Client: A proline in a target loop sits where my nanobody's CDR1 and CDR3 meet. The target is a PTS EIIB type-3 domain-containing protein from Enterococcaceae.

Target sequence: MMKKIAFVLYGKQLVSVTYIGGLPYTKDLEKKLQAALADTYEVTFKWEEALKNQTVDALIIPEPFMPILNEGNIPEIKVPAHLLLDKQVVEVKRIIDEFFY

Starting nanobody: EVQLVESGGGLVQPGGSLRLSCVGSGRFSLFIAIGWYRQAPGQEPEFLARITREGDTKYADSVKGRFTISRDLAKSTVYLQMDYLKPEDTAVYYCNARFLFFGREAWGQGTQVTVSS

Predicted structure:
Amino acid sequence: MMKKIAFVLYGKQLVSVTYIGGLPYTKDLEKKLQAALADTYEVTFKWEEALKNQTVDALIIPEPFMPILNEGNIPEIKVPAHLLLDKQVVEVKRIIDEFFY
Amino acid sequence: EVQLVESGGGLVQPGGSLRLSCVGSGRFSLFIAIGWYRQAPGQEPEFLARITREGDTKYADSVKGRFTISRDLAKSTVYLQMDYLKPEDTAVYYCNARFLFFGREAWGQGTQVTVSS
Repeated sequence: MMKKIAFVLYGKQLVSVTYIGGLPYTKDLEKKLQAALADTYEVTFKWEEALKNQTVDALIIPEPFMPILNEGNIPEIKVPAHLLLDKQVVEVKRIIDEFFY
Repeated sequence: EVQLVESGGGLVQPGGSLRLSCVGSGRFSLFIAIGWYRQAPGQEPEFLARITREGDTKYADSVKGRFTISRDLAKSTVYLQMDYLKPEDTAVYYCNARFLFFGREAWGQGTQVTVSS
């Protein structure tokens, strides 16, 4: 059964401070992550919805990142923030693979 | 935490050049953009230039062609090369770093540039 993961790339409560021109800064990163991970994982970037509805097996969180509230106690996989900012998606996948497998 | 320290300011004659440095520490390497601003007494702060993590640059029209922003990521440093300086360029110059995953931005304390005969 394919594991489901959610990437925590920004918080809705801080959306206005992370946007440039009203679009998410992370669009290209999200596309690259999806392409690298979709054969192994079911990937979403709507992490607040996934947390609320308990629809994922793990949250992928940059380290460091602003505090988030994880009331569902979904497992958290911390990924060095620079790997995400530099779009090193193969190394990101390796970290996630080590957690699950 | 991020700390930014500007340096390279000083007194220079009209037509001269200066190179400002902005050295970052701590989590500075996690920036998405670094910029330079200036403020003269009694005036609003003015955007000058910025460089993104990807290396893309943008300049204010008032300095385009005279100022050049660049970076040395190995030294955690961003530079502003200022050529053909005019008395109107006299101001305190500040660098600014923007972030995505934590905080929003950090500012340096500024470096004075004075262009006078």

Consultant: Every structure and binding effect we discuss is inferred by computation, not measured. Numbering is sequential along each chain, with no antibody scheme. Each mutant is made from and compared with the incumbent, the best design so far.

Client: Take L100I+F101M. Binder L100 rests on target Y25. F101 sits among target L9, P62, F65, A81, L84 and L85, with a backbone-to-backbone hydrogen bond to M66.

Consultant: It ranks far lower, and the model cannot place it reliably. Flexible methionine may fill that hydrophobic pocket less well than a flat ring, though the edits cannot be separated.

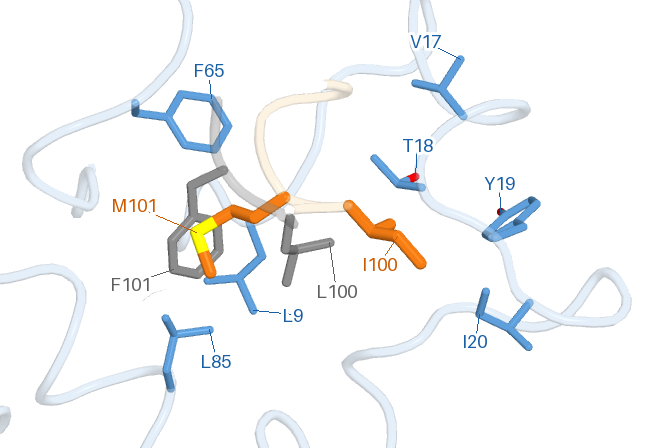
L100I+F101M near target L9, F65 and L85, with old side chains gray, new ones orange and target residues blue. The close-ups each come from a single predicted structure, whose polar contacts are dashed; only those that persist from model to model count as bonds in the text.

Client: What about R53S+F101W? Binder R53 lies against target L85 and forms a salt bridge with D86, while F101 occupies the pocket.

Consultant: Predicted binding is much weaker, with no dependable pose. Serine cannot make the salt bridge, and tryptophan may be too bulky for the pocket.

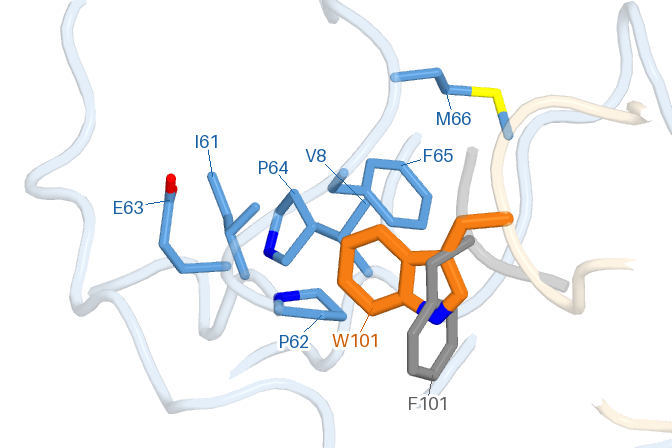
F101W beside target P62, F65 and M66.

Client: And L30Q+E54I? In CDR1, L30 touches target P64, A81, H82 and L85. In CDR2, E54 hydrogen-bonds to target Y25.

Consultant: The pair is predicted to be very damaging, and no clear complex emerges. Glutamine brings a polar amide to a largely nonpolar patch, and isoleucine's side chain cannot hydrogen-bond. Either could matter.

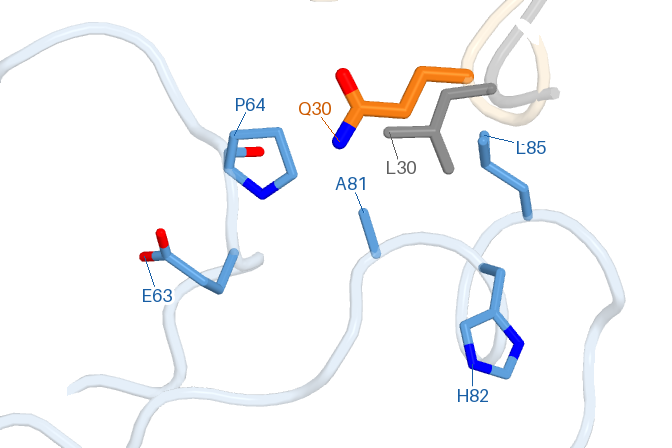
L30Q with target P64, A81, H82 and L85.

Client: How does R27K+L100K fare? Binder R27 leans on target P64, and L100 on target Y25.

Consultant: By the model, it is far less likely to bind, and its placement is uncertain. R27K keeps its charge, so I suspect the cost of burying lysine at 100, without proof.

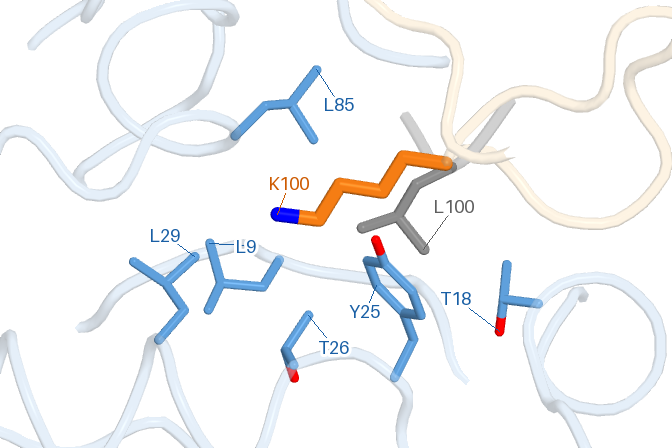
L100K near target L9, T18 and Y25.

Client: L30M+E54T+F101D changes the binder's contacts with target P64, Y25 and the pocket, respectively. What happens?

Consultant: This mutant ranks far below the incumbent and gives no trustworthy contacts. A carboxylate among hydrophobic side chains is probably costly, though the other edits may contribute.

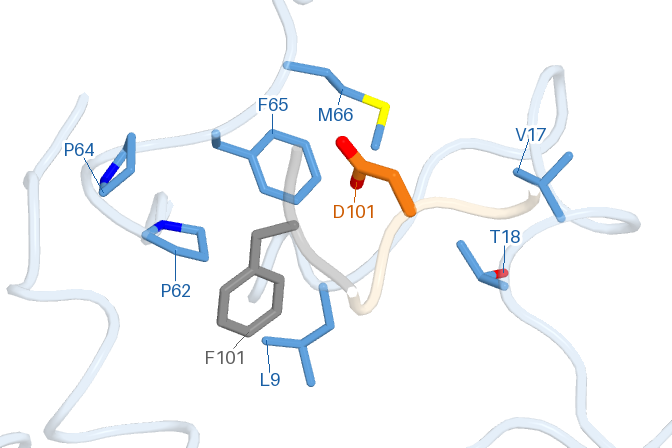
F101D amid target L9, P62, F65 and M66.

Client: Consider L30V+F101N, where both original binder residues touch target A81 and L85.

Consultant: Predicted binding is far weaker, and the pose is unresolved. Valine has less reach and asparagine is small and polar, so their shared hydrophobic surface may be left poorly covered.

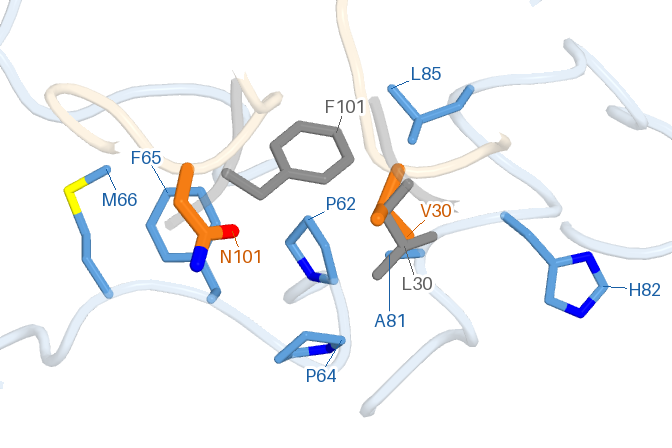
L30V+F101N with target P64, F65, A81 and L85.

Client: What of E54D+F99S+R104V? Binder E54 has its hydrogen bond to target Y25, while F99 and R104 make no lasting target contact.

Consultant: It ranks much lower, with no settled pose. Aspartate may fall short of target Y25, or the other edits may alter CDR3's shape. The contacts do not decide it.

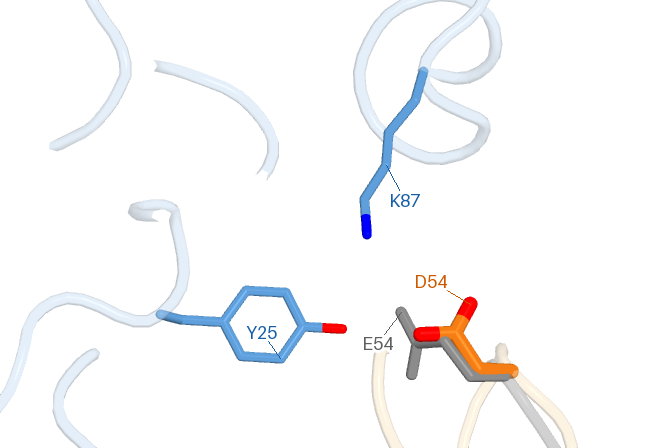
E54D beside target Y25 and K87.

Client: And L30V+R53D+R104I? Binder L30 and R53 both touch target L85, R53 pairs with target D86, and R104 has no steady partner.

Consultant: The model finds it much less likely to bind and offers no firm placement. An acid now replaces the positive partner of target D86, plausibly turning attraction into repulsion.

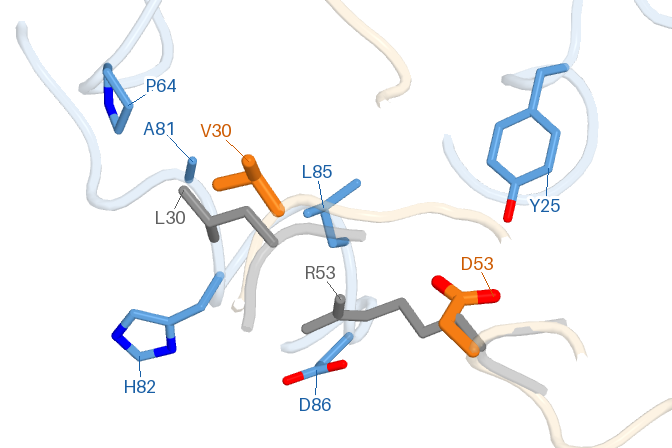
L30V+R53D near target P64, L85 and D86.

Client: How about R98E+L100I+F102L, all in CDR3? R98 has no steady target contact, L100 meets target Y25, and F102 meets target P64.

Consultant: It ranks higher and becomes the incumbent, so all three edits carry forward. The pose shifts. Binder I100 packs against target Y10 and L14 as well as Y25, E98 grazes target V17 and T18, and L102 stays on target P64. Broader hydrophobic packing may help, but no edit earns the credit alone, and L100I also appears in the much weaker prediction with F101M.

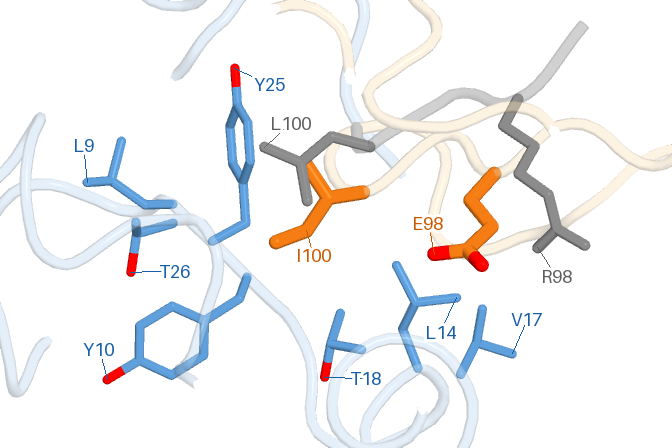
R98E+L100I with target Y10, L14, T18 and Y25.

Client: Then R27F+I100T+F101Y? Binder R27 touches target P64, I100 touches target Y10, L14 and Y25, and F101 still fills the pocket.

Consultant: These edits are predicted to be highly damaging, leaving no reliable pose. Threonine and tyrosine each bring a hydroxyl into nonpolar packing, where it may lack a partner.

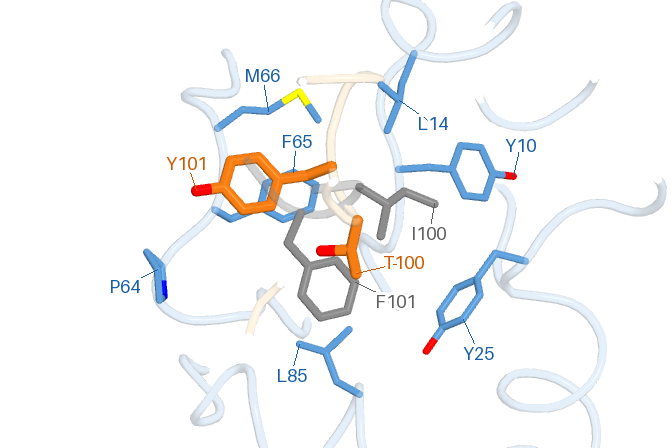
I100T+F101Y near target Y10, Y25, F65 and L85.

Client: What does S29E+R53S do? Binder S29 has no regular target contact, and R53 still engages target L85 and D86.

Consultant: Predicted binding is much weaker, and the complex is ill defined even with F101 intact. Losing the salt bridge is a plausible cause, though the added negative charge could also hurt.

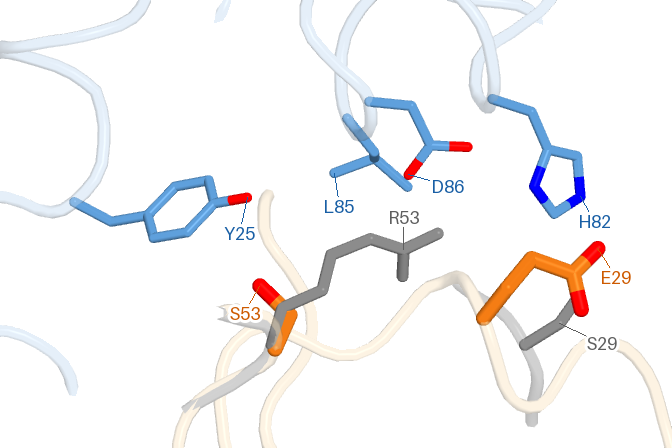
S29E+R53S with target H82, L85 and D86.

Client: Take R50H+E54I+F101N. Binder R50 brushes target V17, T18 and I20. E54 now pairs with target K87 besides bonding to Y25, and F101 is in the pocket.

Consultant: It ranks far lower, with no credible placement. Isoleucine cannot keep those polar links, and asparagine probably leaves the pocket underfilled.

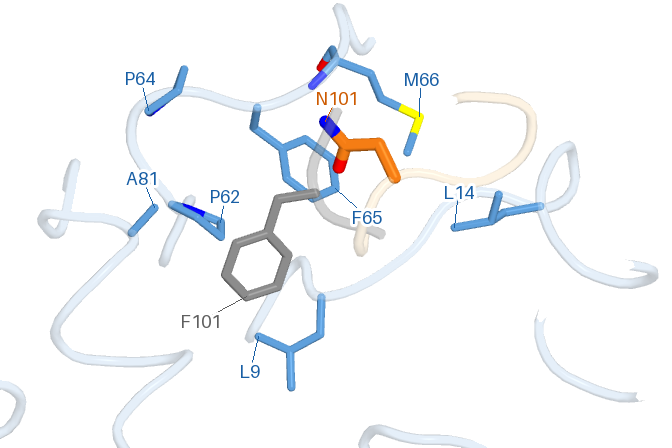
F101N among target L9, P62, F65 and A81.

Client: And R50S+E54D? These replace the same binder arginine skimming target V17, T18 and I20, and the glutamate linked to target Y25 and K87.

Consultant: The pair is predicted to be advantageous, and both edits pass into the new incumbent. Binder S50 has no steady target contact, while D54 keeps the salt bridge to target K87 but loses the Y25 hydrogen bond. Lost contacts do not explain a gain. Perhaps removing a bulky, scarcely engaged arginine eases the fit.

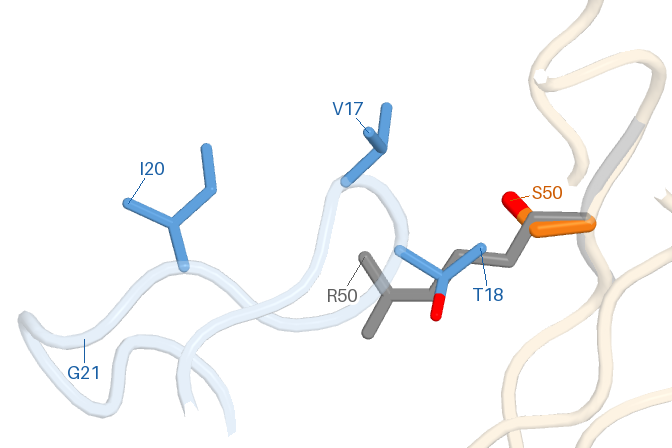
R50S beside target V17, T18 and I20.

Client: What about L30I+I32M+T52K? Binder L30 lies on target P64 and L85, I32 lies on target Y25, and T52 has no consistent contact.

Consultant: By the model, binding is far less likely, and no pose is convincing. The packing may depend on side-chain shape as well as hydrophobicity, or the new lysine may interfere.

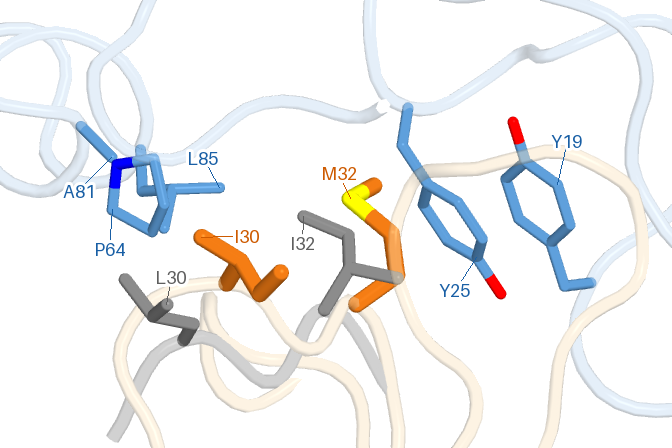
L30I+I32M with target Y25, P64 and L85.

Client: How does L102W+G103E compare? Binder L102 rests on target P64, and G103 lightly touches target Q13 and M66.

Consultant: It ranks far lower. Binder W102 reaches target F65 as well as P64, L30 picks up target H82, and E103 has no steady contact. The added packing does not explain the drop. Possibly the loop needs glycine's backbone freedom.

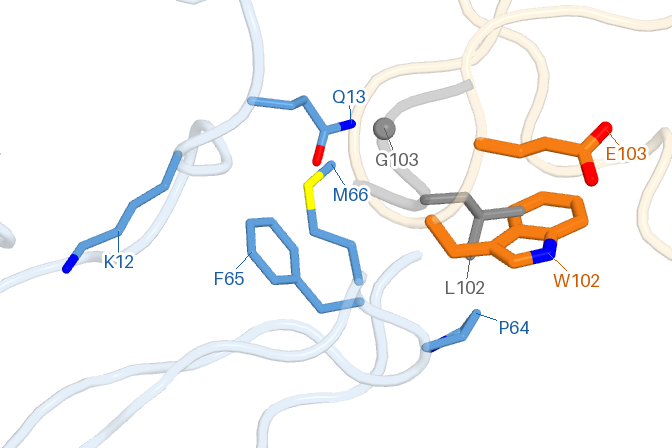
L102W+G103E near target Q13, P64, F65 and M66.

Client: And A33E+S50T+F101Y? Binder A33 just reaches target Y25, S50 has no stable contact, and F101 sits in the pocket.

Consultant: Predicted binding is far weaker, with no pose to trust. Tyrosine's hydroxyl may again suit the pocket poorly, and glutamate may crowd the space alanine occupies.

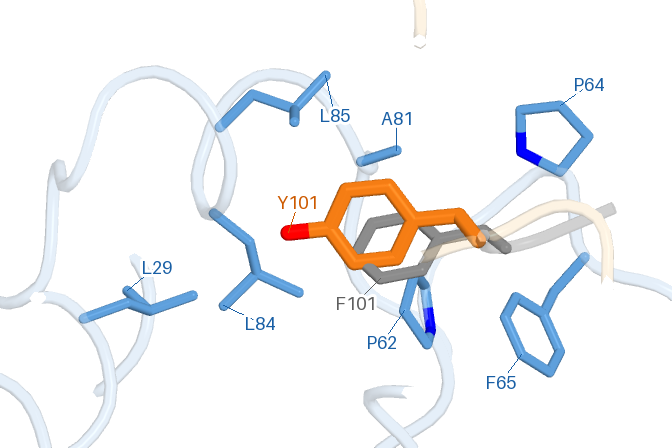
F101Y amid target P62, F65, L84 and L85.

Client: Which design is best overall?

Consultant: The one carrying R50S+E54D+R98E+L100I+F102L. It ranks far higher than the start, and its predicted interface is moderately confident.

Final sequence: EVQLVESGGGLVQPGGSLRLSCVGSGRFSLFIAIGWYRQAPGQEPEFLASITRDGDTKYADSVKGRFTISRDLAKSTVYLQMDYLKPEDTAVYYCNAEFIFLGREAWGQGTQVTVSS

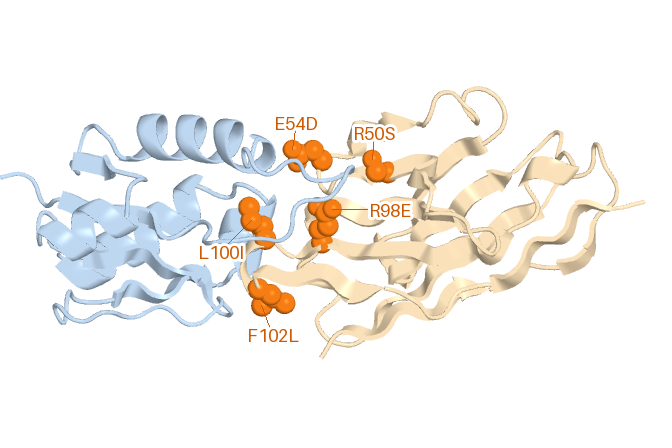
The whole final complex, with the target pale blue, the binder pale orange and side chains that differ from the start as orange spheres.

Client: So what does this target want from a binder?

Consultant: The predictions favor phenylalanine at binder position 101, filling the pocket of target L9, P62, F65, A81, L84 and L85 while its backbone bonds to M66. Around it they favor medium-sized aliphatic side chains: L30 on target P64 and L85, L102 on target P64, I32 on target Y25, and I100 on target Y10. Charged binder residues complete the interface. R53 pairs with target D86 and D54 with target K87, while R27 lies against target P64 and E98 against target T18 and Y19. Small residues at binder positions 50 and 103 fit this arrangement.

The predictions argue against replacing binder F101 or L30, putting a polar side chain at 100, or removing the positive charge at 53. Every mutant combines edits, so each of these single-position preferences remains an inference.